# Minibinder variants against a thioesterase superfamily protein

A loop phenylalanine stands out at this site on a thioesterase superfamily protein from Lentisphaerota, meeting both a strand and the helix of the starting 65-residue minibinder. The rest of the site comprises tyrosine-bearing loops, a helix with adjacent glycines, and strands.

Target sequence: MDFYTLVRPEHLNHYGYLFGGCMLKWVDEYAYIAALREFPSCRLVTRAMDAASFTQSVNNGALLRFRVCRIHLGRTSATYRVTVVARDFQANDVYPVFEISVTMVSISADGKKSPLPEPIVTGDGSDCD

Starting binder: SSSYGIGWLGRIPGKVIANVFVLDDDGELHIKEYEFDDKKNLSDKEAKKKGEKLAKKYYKEVMSQ

Co-folded model of the target and the binder:
Amino acid sequence: MDFYTLVRPEHLNHYGYLFGGCMLKWVDEYAYIAALREFPSCRLVTRAMDAASFTQSVNNGALLRFRVCRIHLGRTSATYRVTVVARDFQANDVYPVFEISVTMVSISADGKKSPLPEPIVTGDGSDCD
Amino acid sequence: SSSYGIGWLGRIPGKVIANVFVLDDDGELHIKEYEFDDKKNLSDKEAKKKGEKLAKKYYKEVMSQ
Repeated sequence: MDFYTLVRPEHLNHYGYLFGGCMLKWVDEYAYIAALREFPSCRLVTRAMDAASFTQSVNNGALLRFRVCRIHLGRTSATYRVTVVARDFQANDVYPVFEISVTMVSISADGKKSPLPEPIVTGDGSDCD
Repeated sequence: SSSYGIGWLGRIPGKVIANVFVLDDDGELHIKEYEFDDKKNLSDKEAKKKGEKLAKKYYKEVMSQ
């Protein structure tokens, strides 16, 4: 599942690069949306995040593509890999920016972990490439 | 998987920017940005170690509230 965000001036630090905090908030939101689409009856919360590596700085006006896919399915949890690619029109460049895994947990109304149902199949059902 | 850590680690001239995260007991995402000198061009391992220490510090701050 792909999501797109345009980097705008309000997203920049005082050095003129994208705040990493903006990246993390988008990742969390898009992973949640992907999980909600597969498990629409569940109450899902973010339980863990694991970043893979150093990433290149992102400039103003870059177009980010967030590709979200499930890489693991547990009894009460689902883990999604989010791979981010930037298209920098000013530099005429396309490059990988960021990769992170996000684990969502299903919880009951009292906050305890609850089992996930079978995921809703929403397409060809491909895993992360 | 971790409930705190380095979320984003980037380089700019003379500095490393570390965005660390904490997931509290309610699943709320807390993010704090730190910067530290990189005038000696810290290795990726060294910068990551500094960022991890900052993430642990922030975790203690969040969990003490």

All structures and binding effects described here are computed predictions, and none has been measured.

## 1. S1D and G7A

Binder S1, in a loop, has no lasting target contact, while G7 in the first strand grazes target L24, A51, F98 and I100. The variant underperforms the start in silico. It cannot be placed reliably on the target, perhaps because even a methyl group crowds position 7, though S1D may contribute.

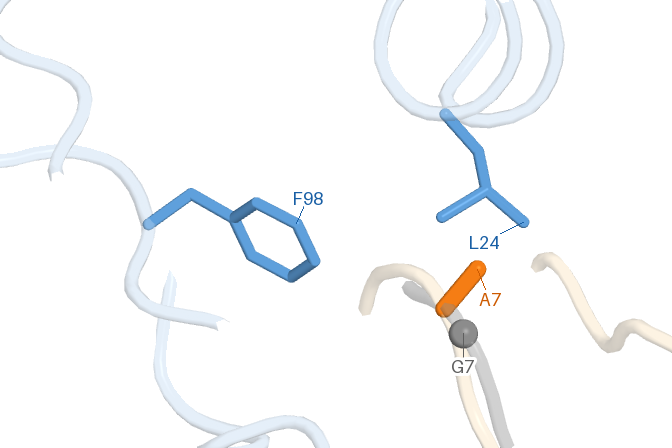
G7A beside target L24 and F98, with the old residue gray, the new one orange and target residues blue. Here and below, any dashes link polar atoms that lie close in one sampled model; a bond that most other predictions lack is treated as absent in the text.

## 2. G7M

The same binder glycine, close to target L24 and F98, becomes methionine. Predicted affinity falls sharply. No dependable binding mode emerges, suggesting that this hydrophobic patch lies too close to the strand to admit a long side chain.

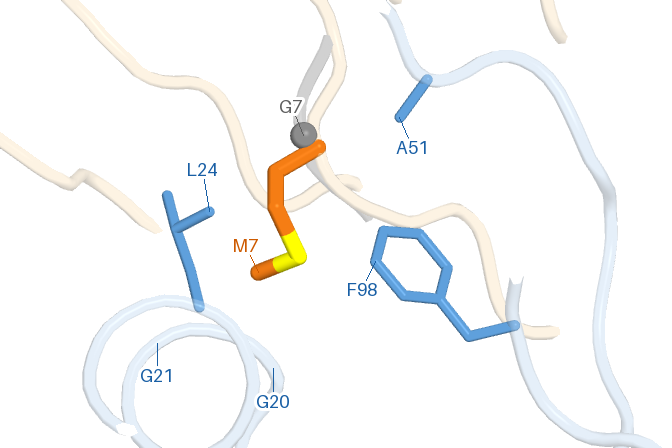
G7M among target G20, G21, L24, A51 and F98.

## 3. G7M and W8L

Methionine at 7 now comes with leucine in place of binder W8, which rests against target G20, M23, T55, V97 and F98. The pair is expected to reduce affinity. Placement remains uncertain, though the loss is milder than with G7M alone, so a smaller neighbor may relieve some crowding.

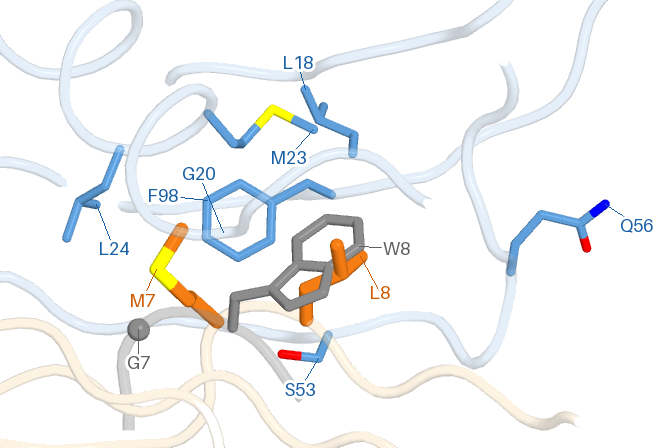
G7M and W8L near target G20, M23, L24 and F98.

## 4. R11Q and L29E

Binder R11 lies against target F54, and L29, in the third strand, against target D28 and M49. These edits are predicted to destabilize the complex severely. The model finds no convincing arrangement. Repulsion between the new glutamate and target D28 is plausible, but neither edit is isolated.

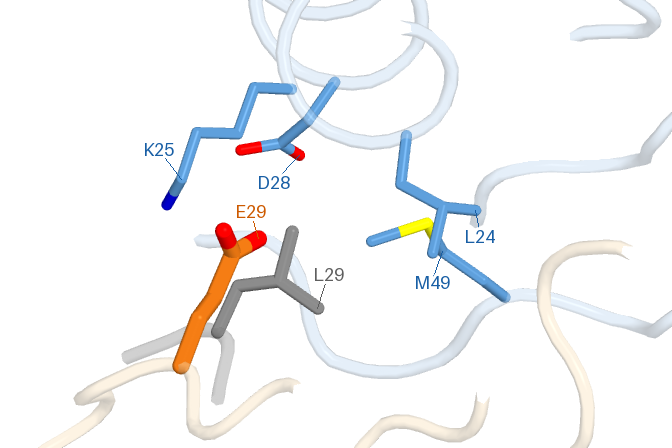
L29E with target L24, K25, D28 and M49.

## 5. G7Y and W8A

This pair moves aromatic bulk from binder position 8 to 7, both near target F98. Predicted affinity is lower than for the start. The binder has no well-defined position, again consistent with little room at 7.

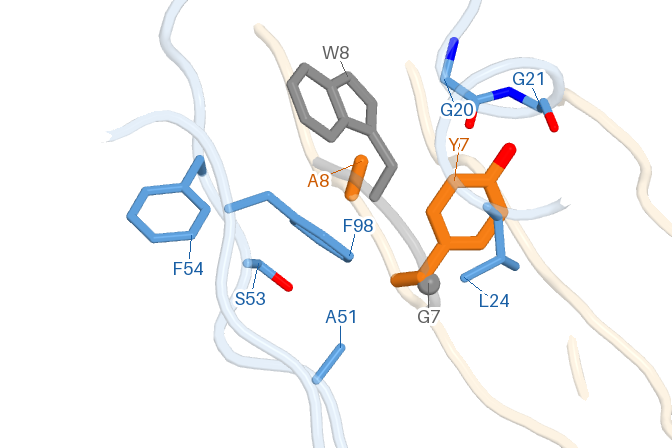
G7Y and W8A near target G20, L24, A51 and F98.

## 6. L9R and E33Y

Binder L9 touches target F54 and shares a backbone hydrogen bond with T55, while binder E33 meets target F19. In silico, the variant underperforms. Its bound geometry is unresolved, so losing leucine's hydrophobic fit is only one possible cause.

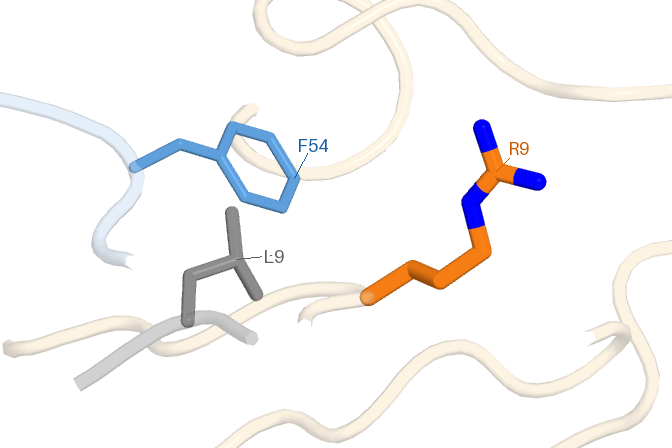
L9R beside target F54, with the variant laid onto the earlier design's pose.

## 7. I6V and L23I

Binder I6 brushes target A51, and L23, in the second strand, covers target T46, R47 and A48. Predicted affinity rises, and both edits are carried forward. V6 and I23 keep the same partners, so the contacts do not explain the gain.

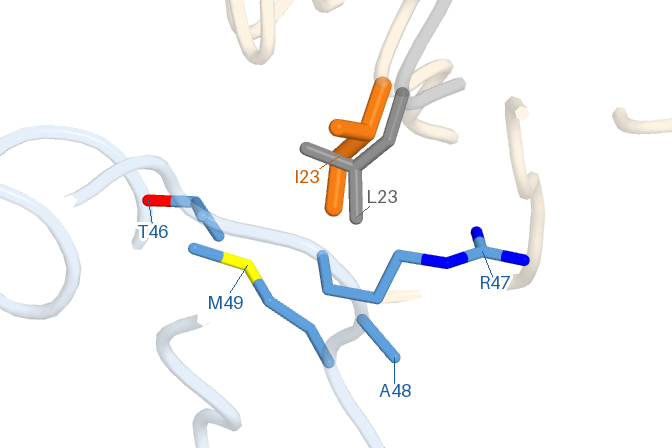
L23I against target T46, R47, A48 and M49.

## 8. N19S and G27L

Binder N19 sits on target G20 and hydrogen-bonds to the G21 backbone, while binder G27 skims target V45 and T46. This variant underperforms the best design so far in silico. Serine retains asparagine's contacts, leucine reaches target V45, and binder E33 gains a hydrogen bond to the target G20 backbone, leaving the loss unexplained.

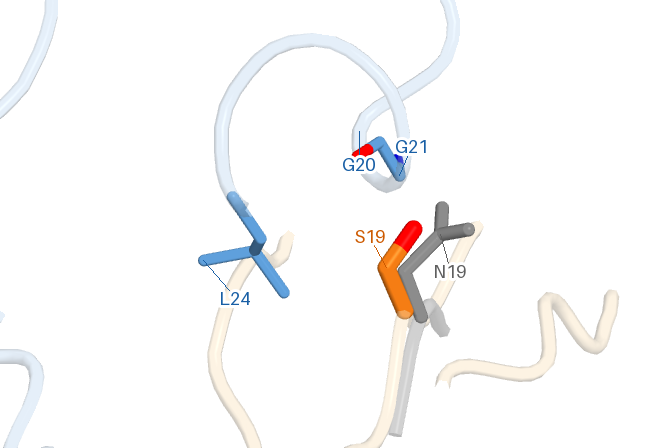
N19S beside target G20, G21 and L24.

## 9. L9I and A47V

Binder L9 and the helix residue A47 both lean on target F54. Predicted affinity is essentially unchanged, and neither edit is kept. I9 still touches F54 but lacks the backbone bond to target T55, and binder V47 and R11 lose contact with the ring, at no evident net cost.

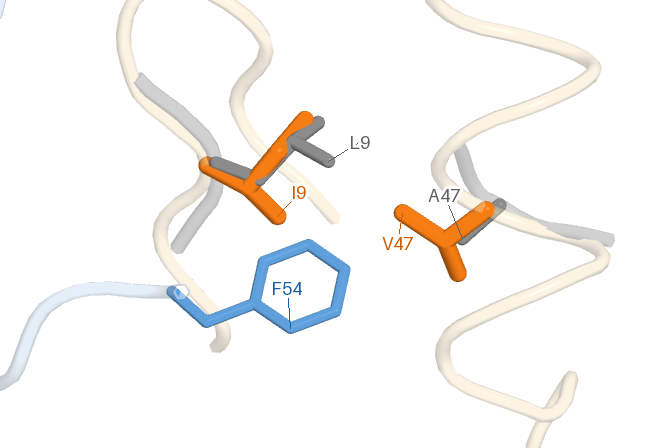
L9I and A47V around target F54.

## 10. W8A and N19F

Binder W8 here contacts target G20, M23, T55 and F98, and binder N19 faces target G20 and G21. The edits are predicted to destabilize the complex. A8 keeps only F98, and the new phenylalanine meets target F19 and G20. Lost hydrogen bonds to the target backbone at G21, R47 and T55 may outweigh a new contact between binder K48 and target F54.

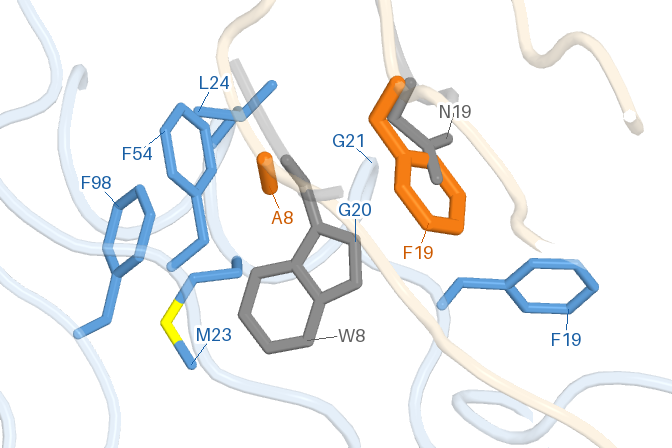
W8A and N19F near target F19, G20, G21 and F98.

## 11. K15R

Binder K15, in the second strand, only just reaches target Y15. Predicted affinity holds about level, and lysine stays. Arginine is equally peripheral and carries the same charge, which probably accounts for the indifference.

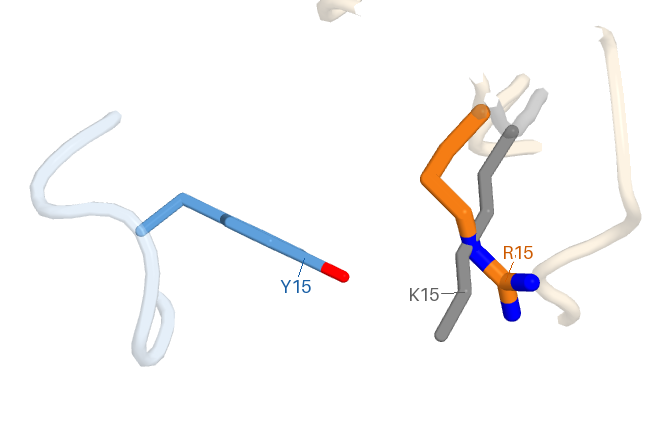
K15R near target Y15.

## 12. W8A and G10E

Alanine again replaces binder W8, which spans target G20, M23, T55 and F98, and glutamate replaces binder G10, in faint contact with target F54 and T55. The pair is expected to enhance affinity greatly, and both edits join the best design so far.

E10 lies against target S57 and hydrogen-bonds to it, while A8 merely grazes target L24 and T55. A carboxylate suits this polar loop residue, and the tryptophan appears dispensable in this combination. Neither edit is tested alone, so the gain belongs to the pair.

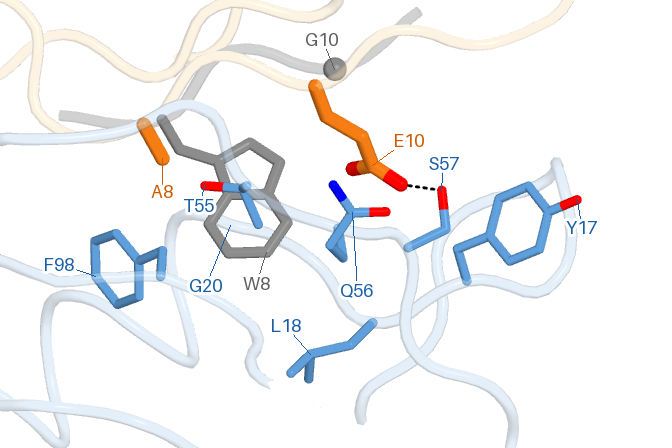
W8A and G10E with target G20, T55, S57 and F98.

## 13. I31V

Binder I31, in the third strand, presses on the target helix at G21, L24 and K25. The variant outperforms the best design so far in silico and replaces it. Valine keeps G21 and L24, while binder L29 picks up K25. The shorter side chain may let the sheet settle more comfortably against the helix.

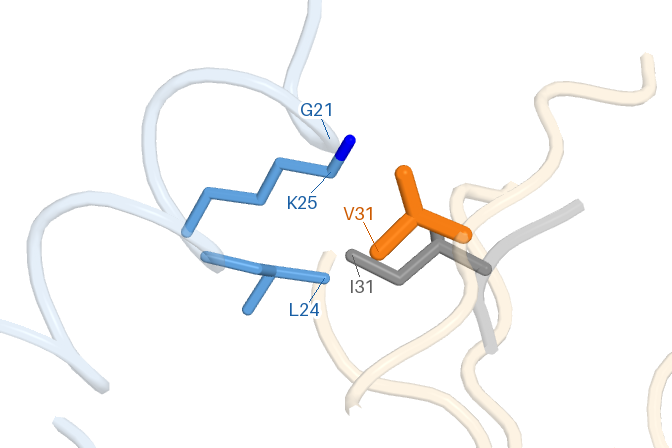
I31V against target G21, L24 and K25.

## 14. I12F and E35D

Binder I12 contacts target Y15 and Y17, and binder E35 both touches and hydrogen-bonds to Y15. Predicted affinity is much lower. F12 holds only Y17, and aspartate seems too short for the hydrogen bond. Binder K15 gains contact with Y15, but E10 no longer nestles against target S57.

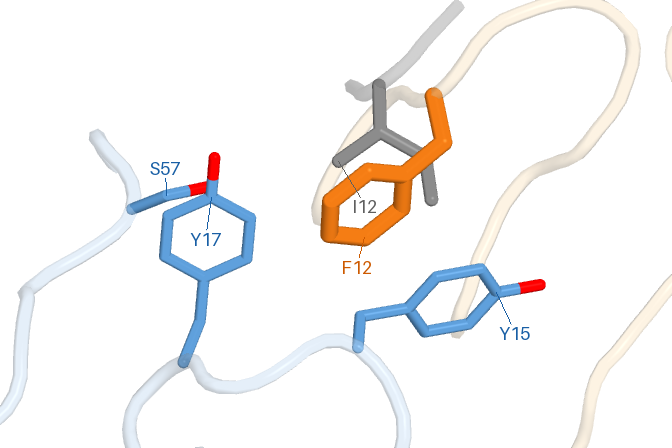
I12F with target Y15, Y17 and S57.

## 15. E33R and E35L

In the binder's third strand, E33 rests on target F19 and E35 bonds to target Y15. Replacing both is predicted to destabilize the complex strongly. R33 still meets F19, but leucine's side chain cannot hydrogen-bond. Binder E10 also loses target S57, and binder I12 loses target Y17, suggesting a wider loosening along the target loops.

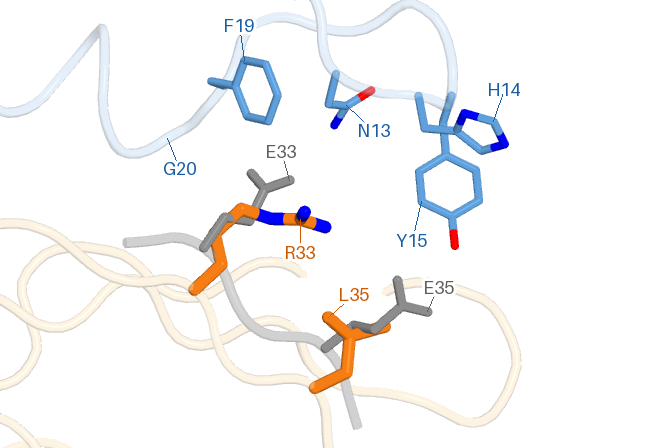
E33R and E35L near target H14, Y15 and F19.

## 16. I12N and L29E

Binder I12 adjoins target Y15 and Y17, while binder L29 now sits among target L24, K25, D28 and M49. The variant underperforms by a wide margin in silico. No reliable complex is modelled, plausibly because both nonpolar contacts turn polar and an acid approaches target D28.

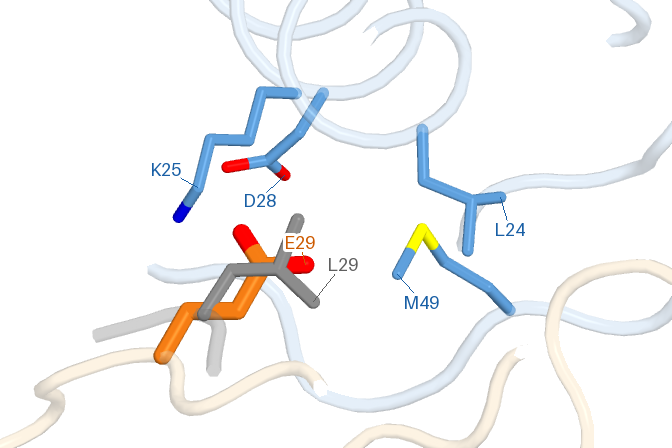
L29E among target L24, K25, D28 and M49.

## 17. L29G

This edit removes the binder side chain facing target L24, K25, D28 and M49. Predicted affinity falls steeply. Glycine makes no persistent contact, and binder I23 loses target A48. The single edit suggests that leucine is a hydrophobic anchor, although glycine may also weaken the strand.

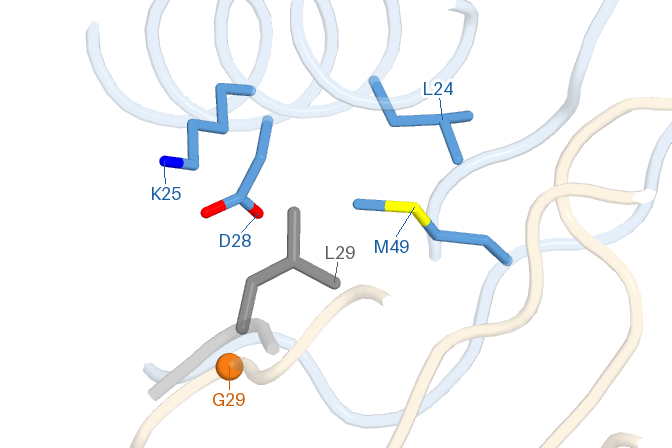
L29G facing target L24, K25, D28 and M49.

## 18. L9E and F21Y

Binder L9 engages target F54 and T55, and F21, in the second strand, rests on target M49. Together the edits are expected to reduce affinity. The old contacts persist, with added hydrogen bonds to T55 and the M49 backbone. Those bonds may not repay the cost of taking polar groups out of water.

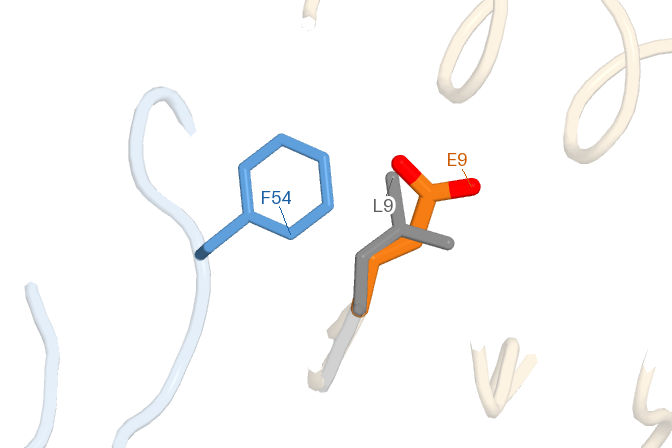
L9E beside target F54.

## 19. E10R and I17V

Binder E10 bonds to target S57, and I17, in the second strand, lies against target Y15. Predicted affinity is far lower than for the best design so far. R10 keeps the S57 bond and adds target Y17 and Q56, but V17 only skims the tyrosines and binder A47 leaves target F54. Looser aromatic packing or the charge reversal could be responsible.

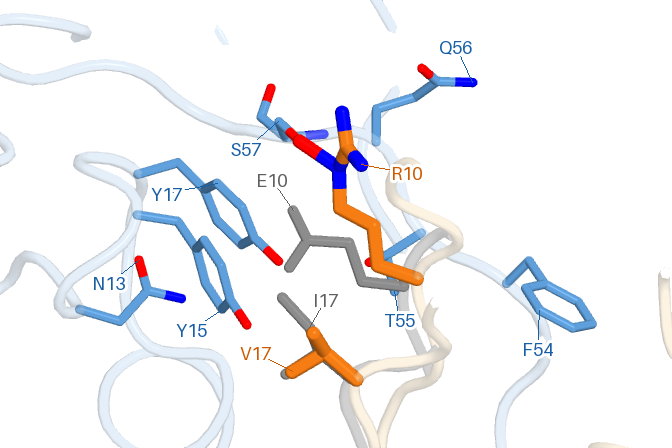
E10R and I17V with target Y15, Y17, Q56 and S57.

## The final design and what the target favors

Variant 13 is the best overall, carrying I6V, W8A, G10E, L23I and I31V. Its predicted affinity is far higher than that of the start, and its interface is modelled with confidence.

Final binder: SSSYGVGALERIPGKVIANVFVIDDDGELHVKEYEFDDKKNLSDKEAKKKGEKLAKKYYKEVMSQ

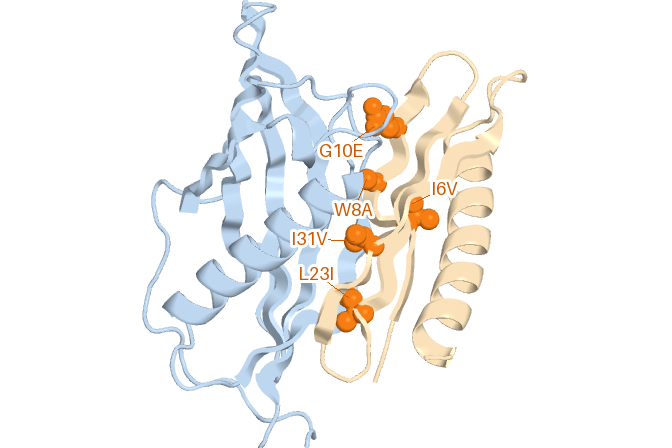
The whole final complex, with the target pale blue, the binder pale orange and side chains that differ from the start as orange spheres.

The predictions favor a largely hydrophobic binder sheet over the target's helix and strands. Leucine at 29 has the clearest support, valine is preferred to isoleucine at 31, and F21 and I23 cover target M49, T46 and A48. Position 7 is best left as glycine, while alanine suffices at 8 alongside E10.

At the target loops, the favored binder keeps an aliphatic residue at 9 against target F54, and isoleucines at 12 and 17 against target Y15. Its polar links include E10 to target S57, N19 to the target G21 backbone and E35 to target Y15, though all these preferences rest on paired edits. The predictions argue against bulk at 7, glycine or an acid at 29, charge at 9, and giving up the hydrogen bond at 35. Added contacts alone do not ensure higher predicted affinity.